Researcher: The target is a bacterial FHA domain-containing protein: MAARRGASDDFSSEDAAPASGKHLDPTRAGSVKFGLEEAEESGDHAFHEIVTDIFRIGRDPESNLVLKNDTKTSRRHASIKRQGIRYILQDEGSSNGTLVNGAKITGPVDLKIGDTVTIGSREFKFTRNS

The starting minibinder is: PELNLRSAAFYDENLAAYLRILRRYLREGGDVARAREELEAFDRLYGPETAEERRLFAEIRARIDAQ

Computed backbone of the complex, before any changes:
């Protein structure tokens, strides 16, 4: 009779610390990217991918998304934080506020696919690009 | 136990690794409400697509529901 594994059958090395290397599951098509999509007057779309754990938005040139020349946008206007796999939008004390789906936010918001985010005169859609 | 989940980008699009960390958290007596919150976010943002992801997701869901 072949020996079974040790006393605990639920403990495995796959539950250990995550590997540092990159793996794409062979059955998953492409990588998933999240970001803010903006329609341009030309009819083209810009996609601003959220690639940092804190994604800052404002007129400050050190922002991740810089909204140049938008007088209705504060220097440090809003941020999106990746907490686990969630995308949490927060207003950073902006003068004109940050809107989600037309409503001014008063605290952190867990973004959902398709949410419209208004910052100054600009309007974005939180979306997934695969 | 402490839950040290990072963004999906940290795991280089290896969502099975994310789910294994969540499973381990629960196996070690972690907070069920926190695990439910993370699993619901995973389902909302990604959804399980691979066979391994579906198996892990279902296992975690069942453990949460058994509490």
């Amino acid at each position: 009779m072949a020996a079974r594994r040790g006393a605990s059958d639920d403990f495995s090395s796959e539950d250990a610390a995550p590997a540092s290397g990159k793996h794409l599951d062979p059955t998953r098509a492409g990588s998933v990217k999240f970001g803010l999509e903006e329609a341009e007057e030309s009819g083209d779309h810009a996609f601003h991918e959220i690639v940092t754990d804190i994604f800052r938005i404002g007129r400050d040139p050190e922002s991740n998304l810089v909204l140049k020349n938008d007088t209705k946008t504060s220097r440090r206007h809003a941020s999106i934080k990746r907490q686990g796999i969630r995308y949490i939008l927060q207003d950073e004390g902006s003068s004109n506020g940050t809107l989600v789906n037309g409503a001014k936010i008063t605290g952190p918001v867990d973004l959902k696919i398709g949410d419209t985010v208004t910052i100054g005169s600009r309007e974005f859609k939180f979306t997934r690009n695969s | 136990p402490e839950l040290n989940l990072r963004s999906a980008a940290f795991y280089d699009e290896n969502l099975a690794a994310y789910l294994r960390i969540l499973r381990r958290y629960l196996r070690e007596g972690g907070d069920v409400a926190r695990a439910r919150e993370e699993l619901e976010a995973f389902d909302r943002l990604y959804g399980p697509e691979t066979a391994e992801e579906r198996r892990l997701f279902a296992e975690i869901r069942a453990r949460i529901d058994a509490q």

Modeller: All structures and changes in binding here are computed predictions, unconfirmed by measurement.

Researcher: Binder Ala41, in helix 3, rests against target Arg86. Determine whether predicted binding rises after A41I.

Modeller: No, predicted binding stays about flat, so Ala41 stays. The pose shifts, and both Ile41 and binder Leu45 touch Arg86, apparently to little benefit.

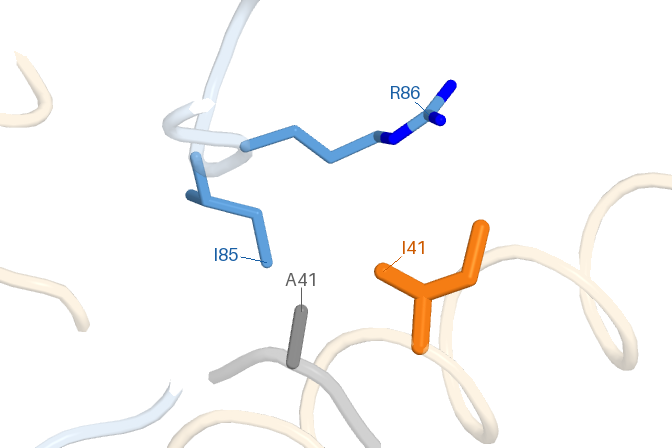
A41I beside target Ile85 and Arg86, with the old side chain gray, the new one orange and target residues blue. Only one of the repeated predictions is pictured each time, with dashes for its possible hydrogen bonds; a bond that most other predictions lack is treated as absent in the text.

Researcher: Glu53, in binder helix 4, forms a salt bridge with target Arg28. How would you characterise the impact of E53T on the bound state?

Modeller: The modelled bound state is greatly destabilised, with no reliable pose. Threonine is short and neutral, so it presumably cannot replace that charge pair.

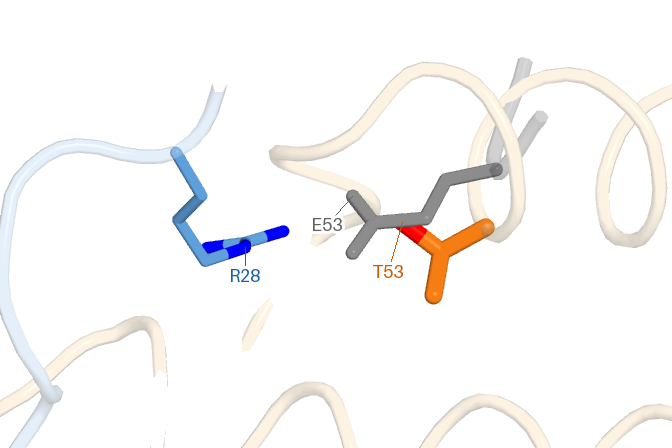
E53T near target Arg28, overlaid on the earlier pose.

Researcher: Tyr18, in binder helix 2, lies against target Ile85. Could Y18F give a tighter hold?

Modeller: Yes, a tighter predicted hold, making this the best design so far. Phe18 keeps that contact, and losing the hydroxyl may suit the nonpolar isoleucine. The pose shifts: binder Asp12 gains a backbone hydrogen bond with target Gly30, and binder Tyr46 meets target Arg28.

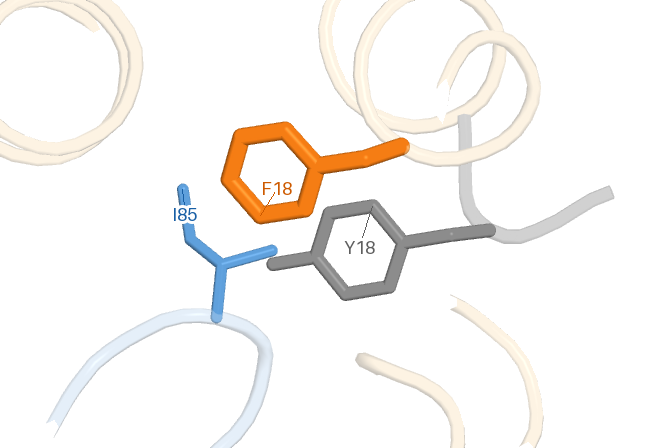
Y18F beside target Ile85.

Researcher: Binder Ala8, in helix 1, touches target Arg82. In helix 2, Leu15 grazes target Arg28 and Ile85, and Phe18 contacts Ile85. Determine whether binding rises after A8Y+L15F+F18L.

Modeller: No, predicted binding falls steeply, and no convincing complex emerges. The new rings may crowd the interface, or Phe18's ring may be missed; the effects cannot be separated.

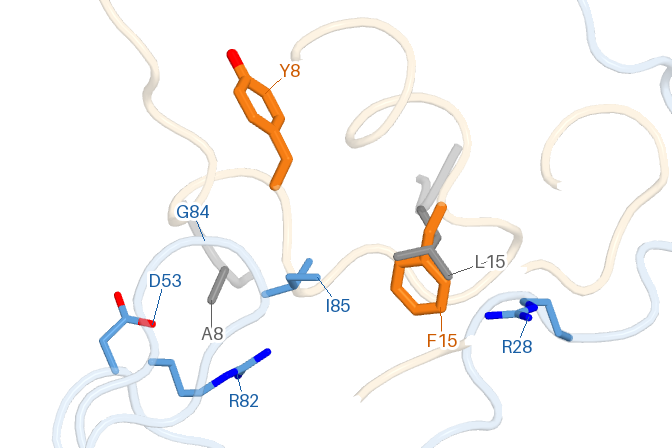
A8Y and L15F near target Arg28, Arg82 and Ile85, overlaid on the earlier pose.

Researcher: Binder Leu45, in helix 3, contacts target Phe34 and Ile85, and its backbone hydrogen-bonds to target Arg128. How does L45N affect the bound state?

Modeller: It is predicted to be destabilised. Asn45 keeps the Phe34 and Arg128 contacts but trades packing on Ile85 for a hydrogen bond to its backbone. Binder Tyr46 loses contact with Arg28 and its bond to Arg128, and binder Glu49 loses its Arg128 salt bridge. In this setting, those losses probably outweigh the gain.

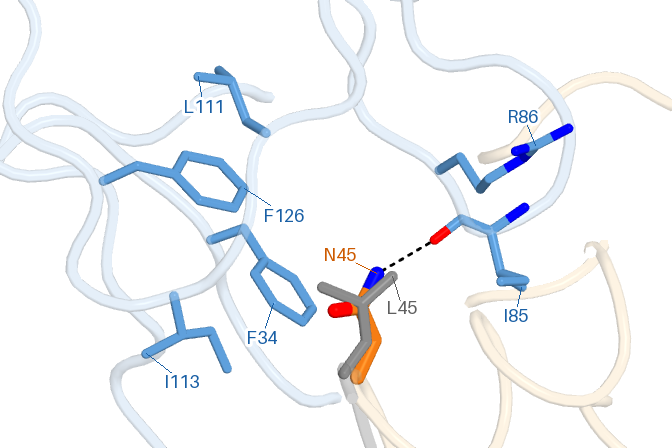
L45N beside target Phe34 and Ile85.

Researcher: Binder Ala8 touches target Arg82, Leu15 brushes target Arg28 and Ile85, and Glu52 in helix 4 has no steady partner. Could A8L+L15M+E52Y tighten the hold?

Modeller: No, the predicted hold is far looser, with no dependable placement. Enlarging Ala8 is a recurring suspect, but that mutation is not isolated.

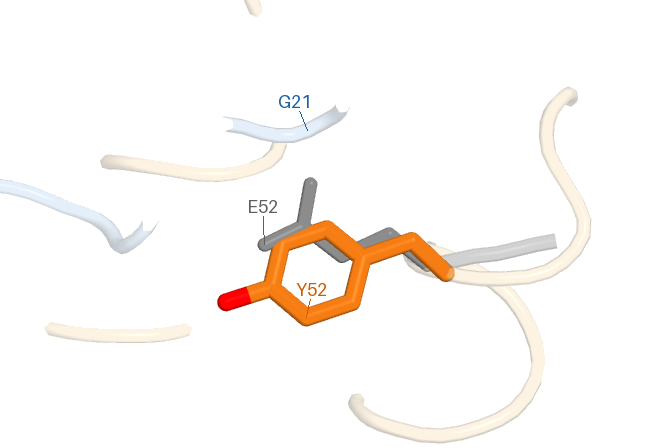
E52Y near target Gly21, overlaid on the earlier pose.

Researcher: In binder helix 2, Ala17 has no steady contact and Arg24 barely reaches target Asp15. Glu38, in helix 3, pairs with target Arg86. Determine whether binding rises after A17M+R24K+E38D.

Modeller: No, it falls sharply in the prediction, leaving the pose uncertain. Aspartate keeps the charge but may be too short for Arg86, though the other mutations could contribute.

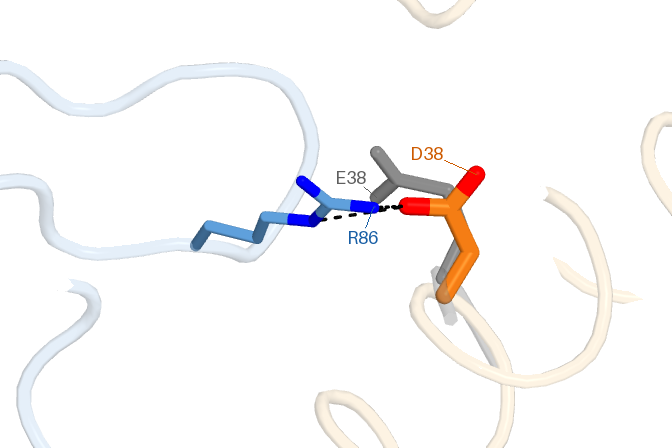
E38D near target Arg86.

Researcher: Binder Asp12, in helix 1, has a backbone bond with target Gly30 and a salt bridge with target Arg82. What is the impact of D12Q?

Modeller: The computed bound state is destabilised. Gln12 exchanges those contacts for a hydrogen bond to target Tyr87. In the shifted pose, binder Ala8 and Arg20 gain contacts with target Gly84 and Asp15 respectively, but binder Arg44 loses target Asp110 and binder Tyr46 loses target Arg28. The lost salt bridges seem inadequately replaced here.

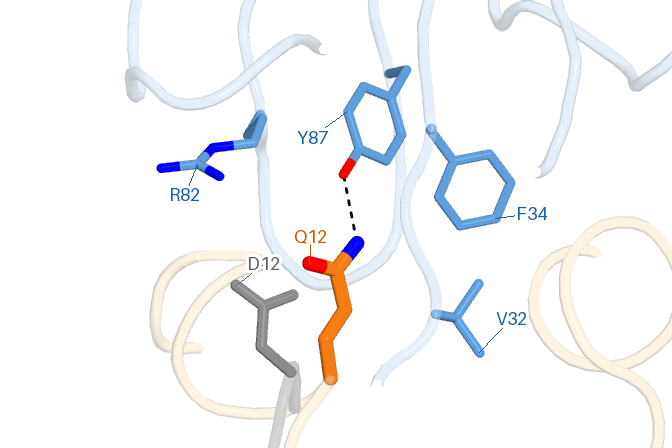
D12Q beside target Val32, Arg82 and Tyr87.

Researcher: Binder Glu38 pairs with target Arg86, and Glu49, in the loop after helix 3, with target Arg28 and Arg128. Glu52 has no steady contact. Could E38D+E49H+E52A tighten the hold?

Modeller: No, a far looser hold is predicted, without a trustworthy pose. Removing acids near these arginines is a plausible cause, though no single mutation can be blamed.

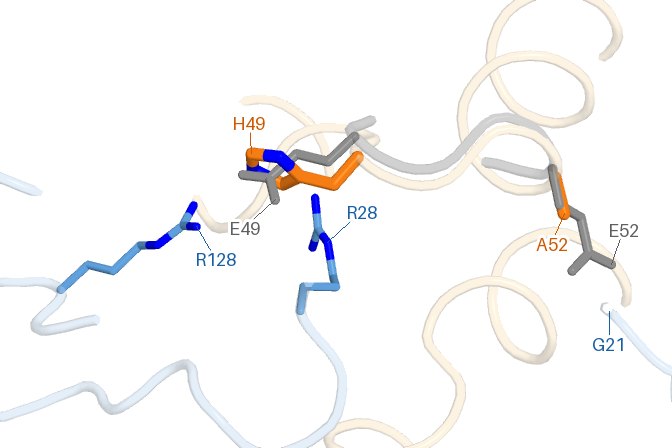
E49H and E52A near target Gly21, Arg28 and Arg128, overlaid on the earlier pose.

Researcher: Leu5, in the binder's opening loop, rests on target Gly84. Determine whether binding rises after L5I.

Modeller: No, predicted binding drops steeply. Ile5 still touches Gly84, but the pose moves, separating binder Asp12 from target Arg82 and binder Tyr46 from target Arg28. Branching near the backbone may fit poorly, although the local contact does not explain so large a drop.

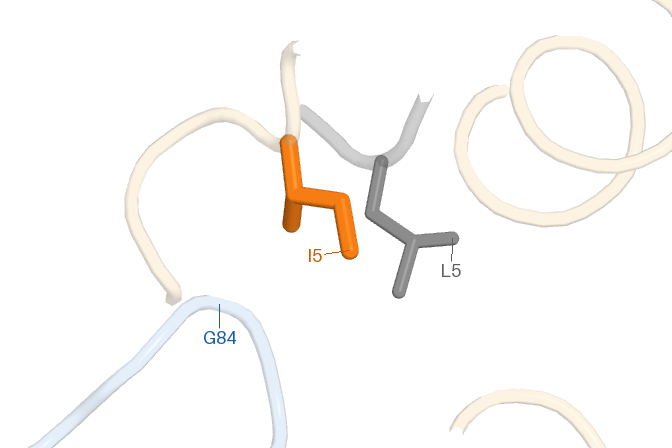
L5I beside target Gly84.

Researcher: Binder Glu53 has its salt bridge with target Arg28. How would you characterise E53I?

Modeller: The modelled complex is greatly destabilised and has no credible pose. Like threonine, isoleucine lacks the charge and is less suited to a helix, and either could matter.

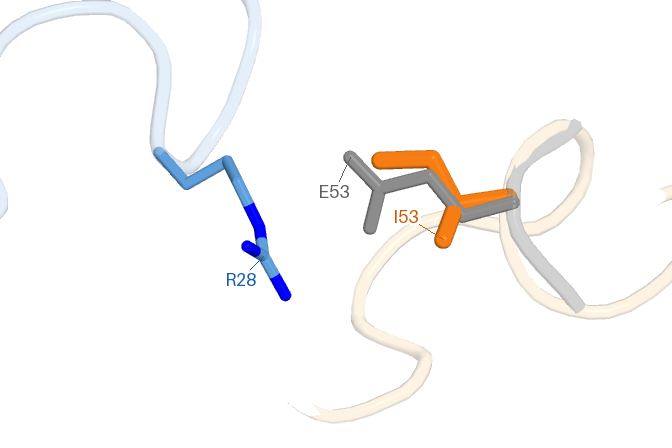
E53I near target Arg28, overlaid on the earlier pose.

Researcher: Binder Ala8 touches target Arg82, and Glu13 grazes target Gly30. Tyr46, in helix 3, lies against target Arg28, Val32, Phe34 and Ile85, with a backbone bond to Arg128. Could A8V+E13L+Y46Q tighten the hold?

Modeller: No, the expected hold is far looser, and the binder cannot be placed reliably. Losing the ring from that largely hydrophobic patch is a likely cause, but it is not isolated.

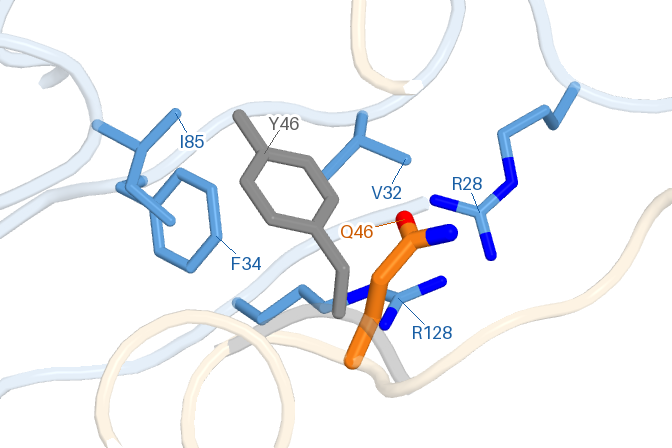
Y46Q near target Val32, Phe34 and Ile85, overlaid on the earlier pose.

Researcher: Binder Asp12 engages target Gly30 and Arg82, Leu15 skims target Arg28 and Ile85, and Leu45 contacts target Phe34, Ile85 and Arg128. Determine whether binding rises after D12Q+L15P+L45N.

Modeller: Yes, predicted binding rises greatly, and this becomes the best design so far. In a shifted pose, Gln12 nestles against target Val32 and hydrogen-bonds to its backbone, Arg82 and Tyr87. Pro15 rests on Arg28. Asn45 bonds to Ile85's backbone while keeping Phe34 and Arg128. Binder Arg34 leaves the like-charged target Arg86, though binder Tyr46 loses Arg28.

D12Q and L45N were each unfavorable alone. Proline may reshape the start of helix 2 so that both amides fit, but without L15P alone, the credit belongs to the combination.

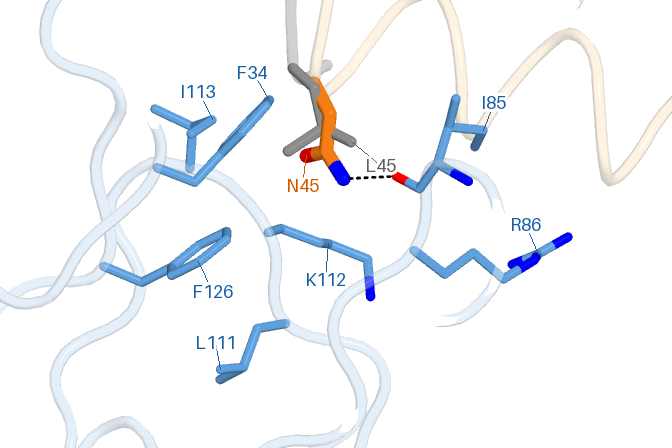
L45N beside target Phe34, Ile85 and Arg86.

Researcher: Binder Glu37, in helix 3, now barely reaches target Arg86. What is the impact of E37Y?

Modeller: The predicted bound state is stabilised, and this variant becomes the best design so far. Tyr37 lies against target Arg86 and Asp110 and hydrogen-bonds to the latter, so its ring and hydroxyl probably both help. Binder Leu5 regains target Gly84. Binder Arg44 loses its Asp110 salt bridge and moves away from Arg86, while binder Arg34 approaches that arginine again.

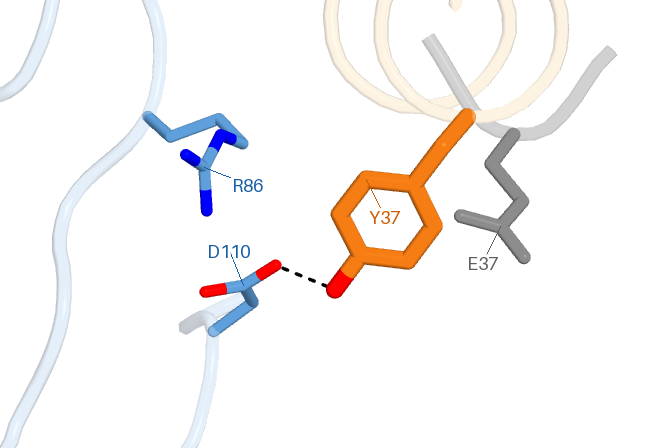
E37Y beside target Arg86 and Asp110.

Researcher: Binder Glu49 lies on target Arg28 and forms salt bridges with it and Arg128. Could E49Q tighten the hold?

Modeller: No, the predicted hold is far looser. Gln49 still touches Arg28, but the salt bridges vanish, and binder Phe42 loses target Ile85. Glutamine is nearly the same shape, which points to the charge.

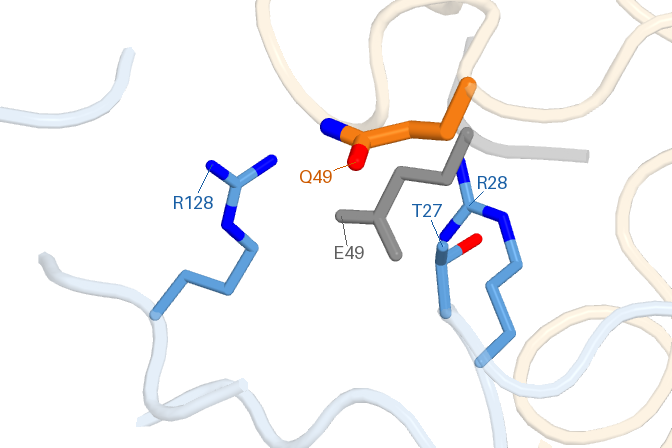
E49Q beside target Arg28 and Arg128.

Researcher: Binder Arg23, in helix 2, has no steady contact, Tyr37 engages target Arg86 and Asp110, and Glu49 bridges target Arg28 and Arg128. Determine whether binding rises after R23V+Y37F+E49G.

Modeller: No, computed binding falls sharply, with no well-defined pose. Losing Glu49's charge could suffice, so the value of Tyr37's hydroxyl remains unsettled.

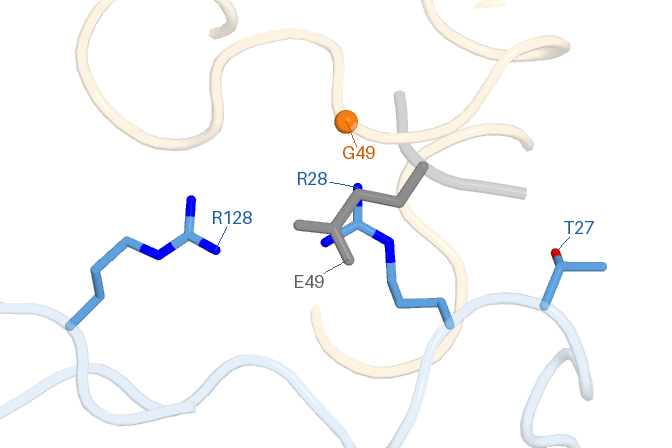
E49G near target Arg28 and Arg128.

Researcher: In the binder's loops, Leu5 touches target Gly84, Glu49 pairs with target Arg28 and Arg128, and Thr50 rests on target Asp25. How would you characterise L5V+E49P+T50S?

Modeller: The modelled bound state is greatly destabilised. Val5 has no steady contact, Pro49 only grazes Arg28, and Ser50 brushes Asp25 and Arg28. Nearby backbone bonds rearrange, and binder Phe42 loses target Ile85. Lost charge and smaller side chains may both contribute.

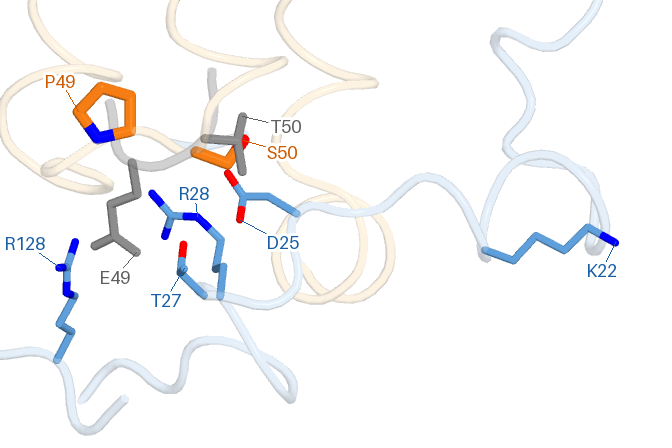
E49P and T50S beside target Asp25, Arg28 and Arg128.

Researcher: Which design is best overall?

Modeller: The one carrying D12Q+L15P+Y18F+E37Y+L45N, predicted to bind far better than the start: PELNLRSAAFYQENPAAFLRILRRYLREGGDVARARYELEAFDRNYGPETAEERRLFAEIRARIDAQ

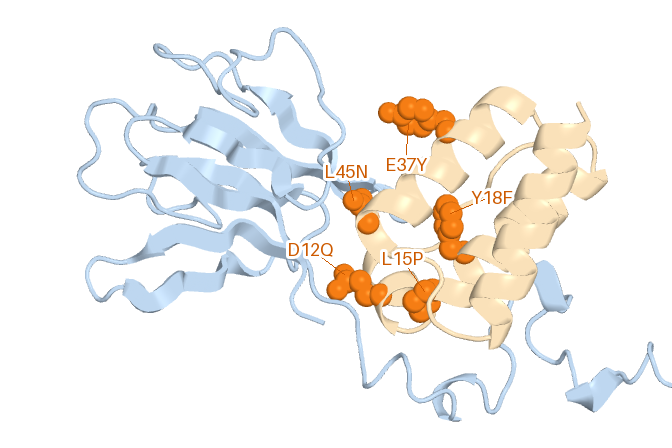
The final complex, with the target pale blue, the binder pale orange and changed side chains as orange spheres.

Researcher: What does this target want from a binder?

Modeller: The predictions favor acids facing its arginines: binder Glu49 for Arg28 and Arg128, Glu53 for Arg28 and, less certainly, Glu38 for Arg86. They favor binder aromatics, Phe18, Phe42 and Tyr46, on the target patch formed by Val32, Phe34 and Ile85, plus Tyr37 across target Arg86 and Asp110. Binder Gln12 and Asn45, whose amides bond to the target's backbone, are favored in combination with Pro15, but not singly.

The predictions argue against neutralising binder Glu49 or Glu53, or replacing Leu5 with a residue branched near the backbone. Enlarging binder Ala8, shortening Glu38 and removing Tyr46's ring also look risky, though those mutations appear only alongside others.